# Editing a nanobody against a plant X8 domain protein

The target was an X8 domain-containing protein from flowering plants (Mesangiospermae), possibly just one domain of it.

Target sequence: MMSPNFPRILLLALSFHALMLQKSEGQFEEWCIADEQTPDDELQRAMDWACGKGGADCSKIQMNQPCYMPNTIRDHASYAFNDYYQKFKHKGATCYFNAAALITDLDPSQHSCKFDYLP

Starting nanobody: QVQLQESGGGLVQSGGSLRLSCAASRNDIIFKLMGWYRQAPGNQRELVASISYSGRPVYVDSVKGRFTISRDIAENTVYLQMNSLNPEDTAVYYCKGLVYADGEQVRYWGKGTQVTVSS

Computed backbone of the complex, before any changes:
């Protein structure tokens, strides 16, 4: 606290601290997974978009890959949605998929299947 | 606009039980996901448990087998039954709800309820 601009520096530090605290409180590690109420046919269409034009890497949900099991449309869609979201969230992507997906604060990784979280 | 109100906190001896409730001020709002979080002094707020609209619960490891989350869809209320409490469970417990509004996910937080576990 030795700056001749202490009031201004303190305001900047408080603003930065408040912004960091706000981001910390609203910046839980978050994943994008399938909404349980979404029918399988809607999940399939959303997953096809995510894996194709959406640019998600869906190689890990293929047979003999780490995220193949459980072999359900819902678990595969959750992986694809999250890969898309984590990669592109800072470029305007949202966890929406025509309401097929939702945000969770609980790491959905299981056994051999790791769901990334990218800061 | 919806408000979440927690109740059921208080002082309890180690080994005791408490049941927290969190009621929404409106029952025409559908929460896709509801959860309990806690914050001890000097710590970040952390997830304790979450429950989906269909009633599927998820727990962090530190509370598995001791805590039970449940919800009443008709009353738009979520509960946390806390058994075998120990002093490390002392915290302010917050309710969180997640809804979709206009293609976005909106989060609501309760004001919190204090839980104090004495040794």
């Amino acid at each position: 606290m030795m700056s001749p601009n202490f009031p201004r520096i303190l305001l900047l530090a408080l603003s930065f601290h408040a912004l960091m605290l706000q981001k910390s409180e609203g910046q839980f590690e978050e994943w994008c997974i399938a909404d349980e109420q979404t029918p399988d046919d809607e999940l399939q269409r959303a997953m096809d978009w995510a894996c194709g034009k959406g640019g998600a890497d869906c190689s890990k949900i293929q047979m003999n890959q780490p995220c193949y099991m459980p072999n359900t449309i819902r678990d595969h869609a959750s992986y694809a949605f999250n890969d898309y979201y984590q990669k592109f969230k800072h470029k305007g992507a949202t966890c929406y998929f025509n309401a097929a997906a939702l945000i969770t604060d609980l790491d959905p990784s299981q056994h051999s299947c790791k769901f990334d979280y990218l800061p | 606009q919806v408000q979440l109100q927690e109740s059921g906190g208080g002082l309890v001896q180690s080994g005791g039980s408490l049941r927290l409730s969190c009621a929404a001020s409106r029952n025409d709002i559908i929460f896709k996901l509801m959860g309990w979080y806690r914050q001890a002094p000097g710590n970040q707020r952390e997830l304790v448990a979450s429950i989906s609209y269909s009633g599927r619960p998820v727990y962090v490891d530190s509370v598995k087998g001791r805590f039970t989350i449940s919800r009443d869809i008709a009353e738009n209320t979520v509960y946390l039954q806390m058994n075998s409490l120990n002093p490390e469970d002392t915290a302010v417990y917050y309710c969180k709800g997640l809804v979709y509004a206009d293609g976005e996910q909106v989060r609501y937080w309760g004001k919190g309820t204090q839980v104090t576990v004495s040794s």

The site comprised a strand (target A101 to I103) and loops bearing F28, Y96, L106 and the acidic E30, D35, E36 and D105. Numbering is sequential along each chain, rather than by an antibody scheme. Structures and the effects of edits all came from computational prediction, not measurement. Each trial modified the best design so far, called the baseline.

## Trial 1: S52L

Binder S52, in CDR2, hydrogen-bonded to target E36. Neither the baseline nor the S52L variant was predicted to be the better binder, so serine stayed. Leucine rested against E36, perhaps compensating for the lost bond.

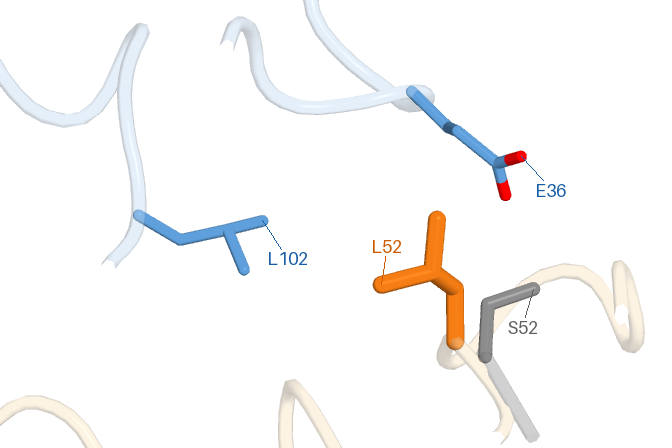
S52L near target E36 and L102, with the old side chain gray, the new one orange and target residues blue. The close-ups each come from a single predicted structure, whose polar contacts are dashed; the discussion ignores those that don't recur across predictions.

## Trial 2: S54G + L98Y

Binder S54 (CDR2) hydrogen-bonded to target E36, while L98 (CDR3) grazed target L102 and I103. The variant was predicted to bind more avidly and became the baseline. Glycine gave up the bond, tyrosine lay against I103, and binder K32 gained contacts with target L102 and the A99 backbone. The ring plausibly covered the strand better, but this trial could not separate the edits.

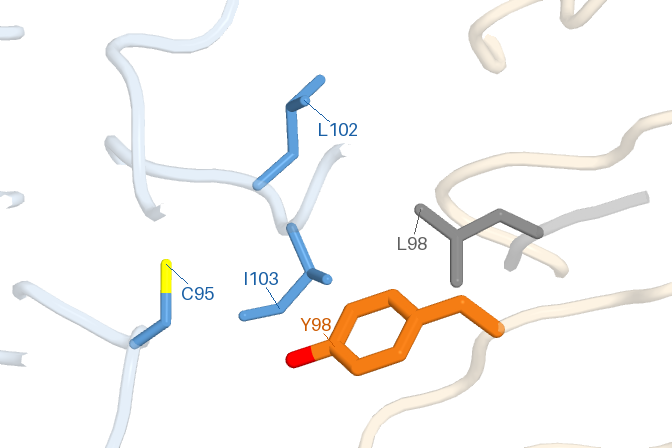
L98Y beside target C95, L102 and I103.

## Trial 3: Q105M

Binder Q105, in CDR3, touched target T94, C95 and I103 and hydrogen-bonded to the C95 backbone. Q105M made predicted binding no different and was not kept. Methionine retained only the I103 contact, suggesting that glutamine's amide contributed little overall.

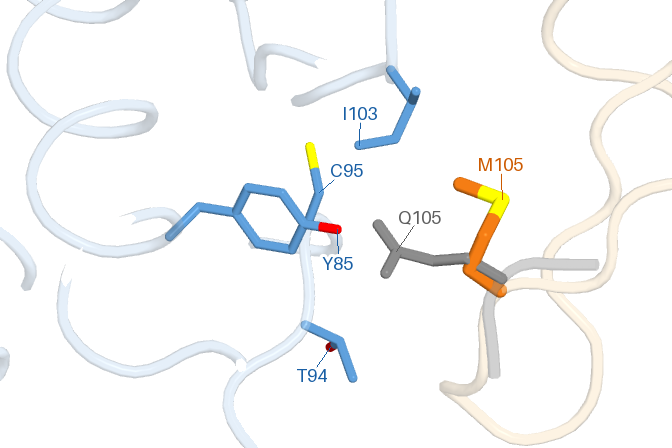
Q105M with target Y85, T94, C95 and I103.

## Trial 4: K32N

Binder K32, in CDR1, formed a salt bridge with target D35, hydrogen-bonded to the A99 backbone and leaned on L102. The variant was predicted to lose much affinity and was discarded. It could not be placed reliably on the target. Asparagine, short and neutral, presumably supplied neither lysine's reach nor its charge.

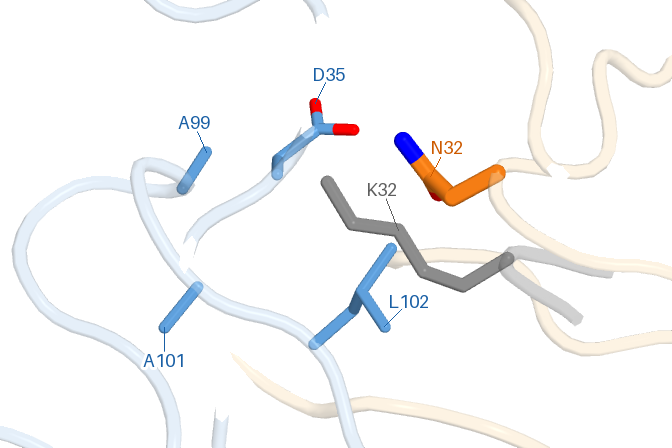
K32N near target D35, A99, A101 and L102.

## Trial 5: L33P + R107G

Binder L33 (CDR1) brushed target I103 and T104, and R107 (CDR3) formed a salt bridge with target E30. The pair was expected to weaken binding greatly and was dropped. No dependable binding geometry emerged. Proline might have distorted the backbone, while glycine removed a charge and added flexibility; either could have been responsible.

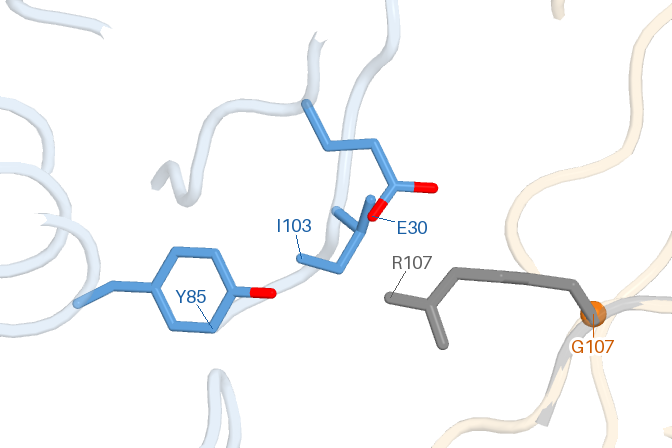
R107G near target E30, Y85 and I103, with the variant laid onto the earlier design's pose.

## Trial 6: Y98L

Binder Y98, in CDR3, lay against target I103. Of the two designs, the baseline was the better predicted binder by far, and it stood. The variant had no convincing pose. Since it restored leucine while keeping G54, the gain in trial 2 evidently depended on the tyrosine.

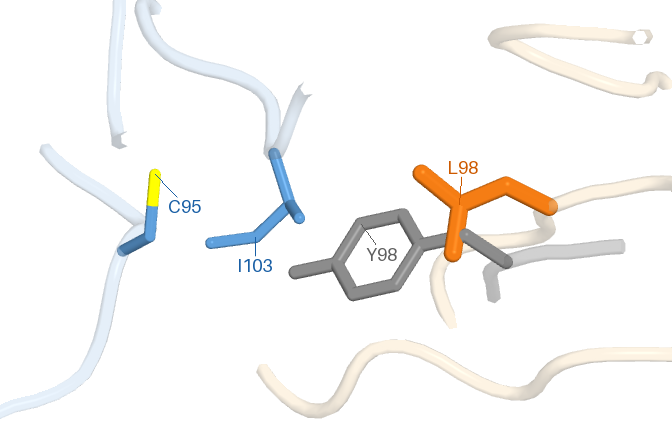
Y98L beside target C95 and I103.

## Trial 7: G55N + Y98F

Binder G55 (CDR2) skimmed target E36, and Y98 (CDR3) contacted target I103. The variant was predicted to bind less avidly and was set aside. Asparagine added no firm contact; phenylalanine touched both L102 and I103, while binder K32 lost L102. The cost could have come from the missing hydroxyl, the loss of a flexible glycine, or both.

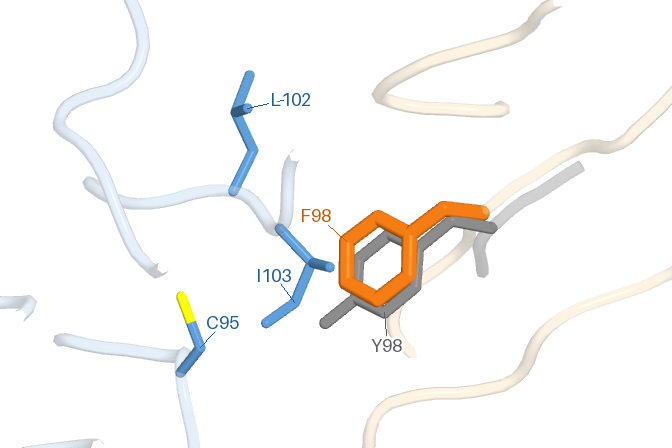
Y98F with target C95, L102 and I103.

## Trial 8: L33Y

Binder L33, in CDR1, sat at the edge of target I103 and T104. L33Y made predicted binding weaker, so leucine remained. Tyrosine only grazed target I103 and D105, and neighboring binder K32 lost its hold on target A99 and L102. The bulky ring may have shifted the interface.

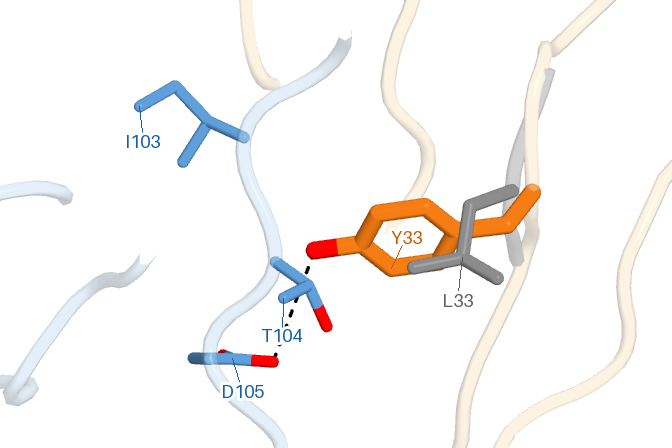
L33Y near target I103, T104 and D105, with the old binder laid onto the new pose.

## Trial 9: V58A

Binder V58, in CDR2, rested on target L106. The variant was predicted to gain affinity and became the baseline. Alanine hardly reached L106, binder Y100 switched a hydrogen bond from target C95 to T94, and binder R56 approached the like-charged target R74. These contacts did not explain the gain, though a smaller side chain might have eased the fit.

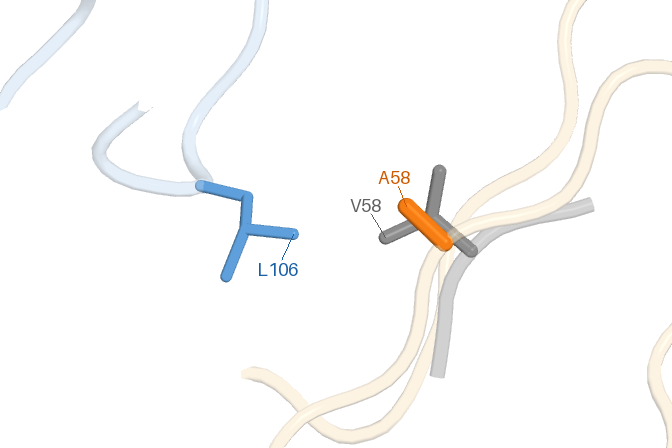
V58A beside target L106.

## Trial 10: K32N + S52T

Binder K32 (CDR1) engaged target D35, A99 and L102, while S52 (CDR2) hydrogen-bonded to target E36. The pair was expected to weaken binding sharply and was rejected. Its placement on the target was uncertain. K32N alone had done likewise, so losing lysine probably sufficed, leaving threonine's effect unknown.

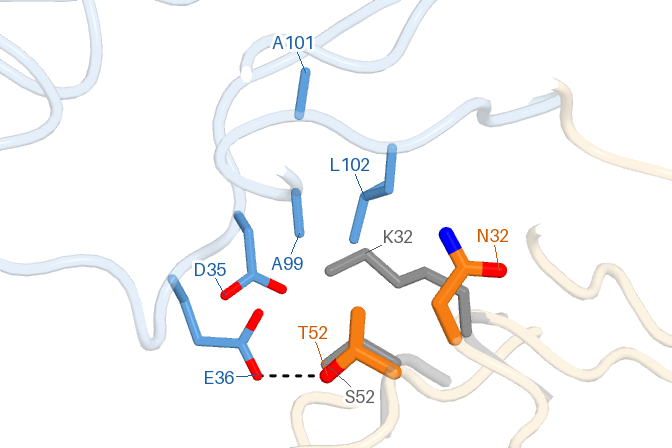
K32N + S52T near target D35, E36, A99, A101 and L102.

## Trial 11: L33F

Binder L33, in CDR1, still touched target I103 and T104 only lightly. The baseline was much the better predicted binder and was retained. Phenylalanine pressed on T104, but binder K32 again lost target L102. As with tyrosine, a ring seemed to fit poorly here, although the contacts did not explain the size of the drop.

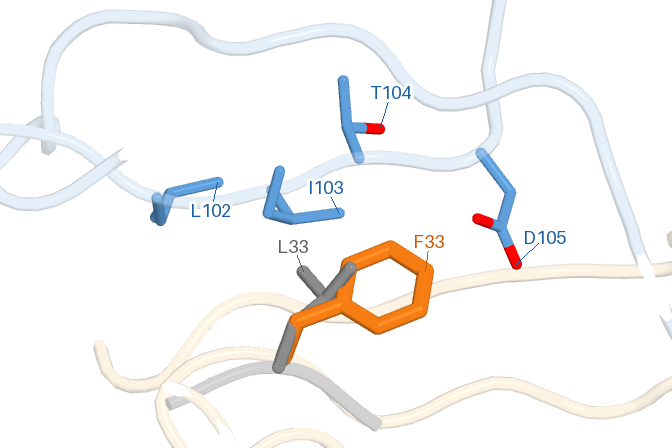
L33F with target L102, I103, T104 and D105.

## Trial 12: Y53I

Binder Y53, in CDR2, made a glancing contact with target Q37. The variant was predicted to bind less avidly and was not adopted. Isoleucine sat more firmly against Q37, but binder K32 lost target A99 and L102. A branched hydrocarbon against a polar side chain was perhaps poor compensation.

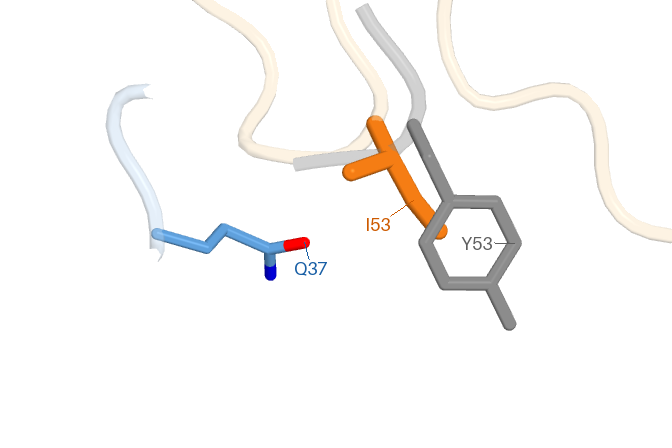
Y53I beside target Q37.

## Trial 13: R107A

Binder R107, in CDR3, paired with target E30. R107A made predicted binding weaker, so arginine stayed. Alanine had no lasting contact, and binder K32 slipped from target A99 and L102. The salt bridge probably helped, though this milder loss suggested that it did not account for all of trial 5.

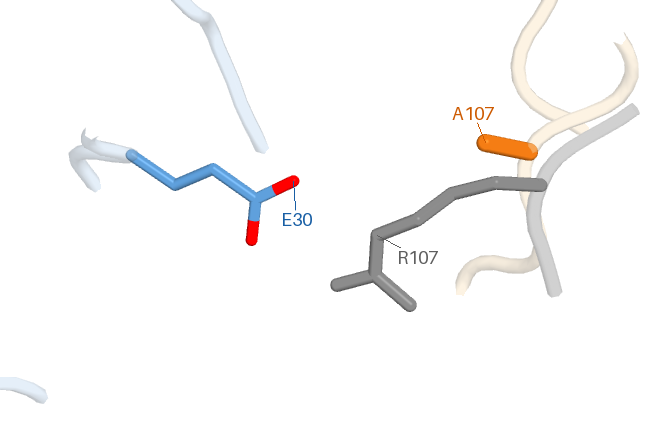
R107A beside target E30.

## Trial 14: G54R

Binder G54, in CDR2, lay just within reach of target E36 and Q37. The variant was predicted to lose affinity and was discarded. Arginine lay along both residues without forming a salt bridge, while binder K32 traded target A99 and L102 for Q37. The added bulk may have pushed the binder into a poorer fit.

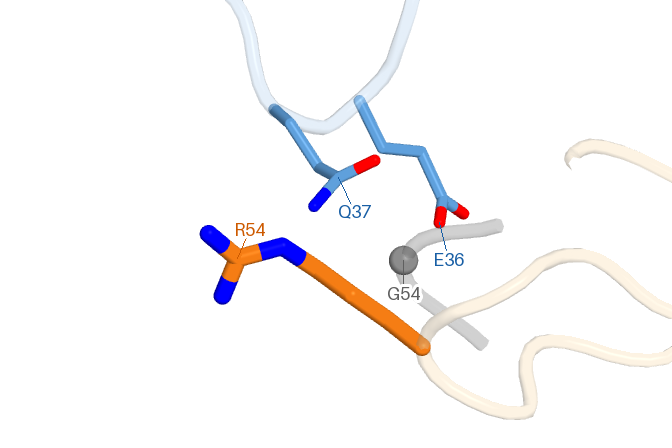
G54R near target E36 and Q37.

## Trial 15: Q105A

Binder Q105, in CDR3, now rested only on target I103. Q105A was expected to improve binding greatly and became the baseline. Alanine scarcely touched I103, but binder Y98 exchanged hydrogen bonds with target E30 and D105 for one with the I103 backbone, and binder Y100 regained the C95 backbone. Since the similarly long methionine had made no difference, removing bulk probably let CDR3 settle against the target.

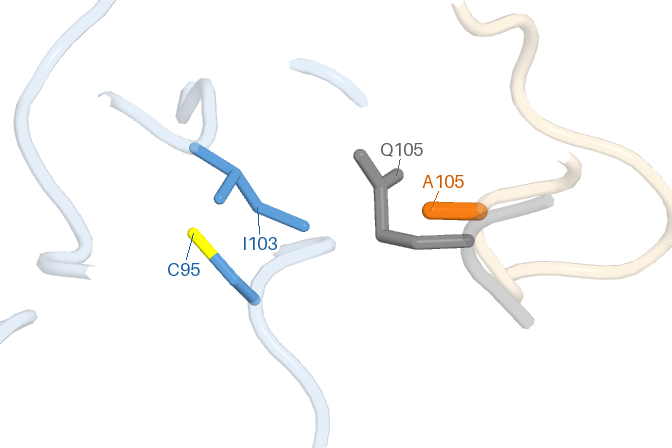
Q105A near target C95 and I103.

## Trial 16: Y98L + G103E

In CDR3, binder Y98 lay on target I103 and hydrogen-bonded to its backbone, while G103 brushed target T94 and Y96. The baseline was the better predicted binder and stood. Glutamate leaned on Y96, but leucine lost the hydrogen bond and most of the I103 contact. Trial 6 made the tyrosine's removal the likely cause, although glutamate's share was not isolated.

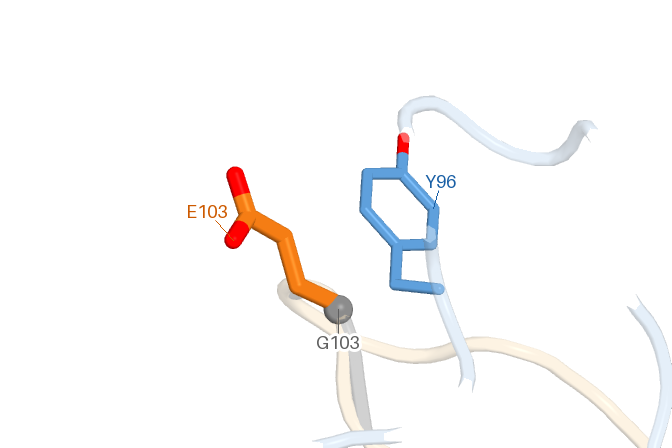
G103E beside target Y96.

## What the target wants from a binder

The best design carried S54G + L98Y + V58A + Q105A. It had a confidently modelled interface and far stronger predicted binding than the start.

Final nanobody: QVQLQESGGGLVQSGGSLRLSCAASRNDIIFKLMGWYRQAPGNQRELVASISYGGRPAYVDSVKGRFTISRDIAENTVYLQMNSLNPEDTAVYYCKGYVYADGEAVRYWGKGTQVTVSS

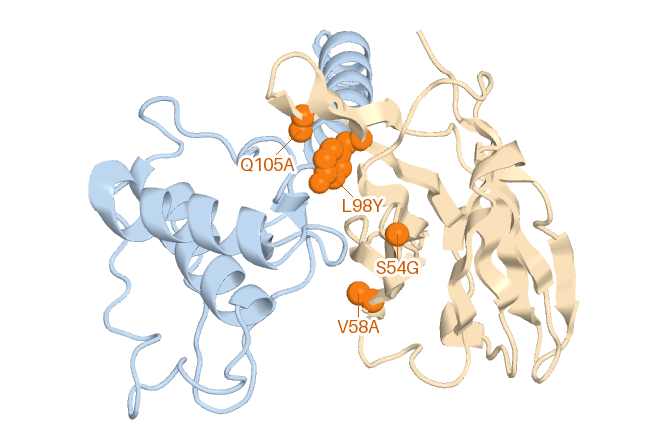
The final complex, with the target pale blue, the binder pale orange and side chains that differ from the start as orange spheres.

The predictions favored long, positive side chains facing the target's acids: binder K32 at D35 and, less critically, R107 at E30. They also favored tyrosine at binder 98, covering target I103 and bonding to its backbone. Other modelled supports were never varied: binder K96 paired with target D105, Y100 bonded to the target backbone at C95 and A101, and framework Y37, R45, L47 and W109 covered target F28 and L106.

Small side chains did best at binder 58 and especially 105, while 52 accepted serine or leucine. The predictions argued against rings at binder 33, isoleucine at 53 and arginine at 54. Extra contact at an edited position repeatedly accompanied weaker predicted binding when binder K32 lost its grip on target L102, so the models favored preserving the fit around that lysine.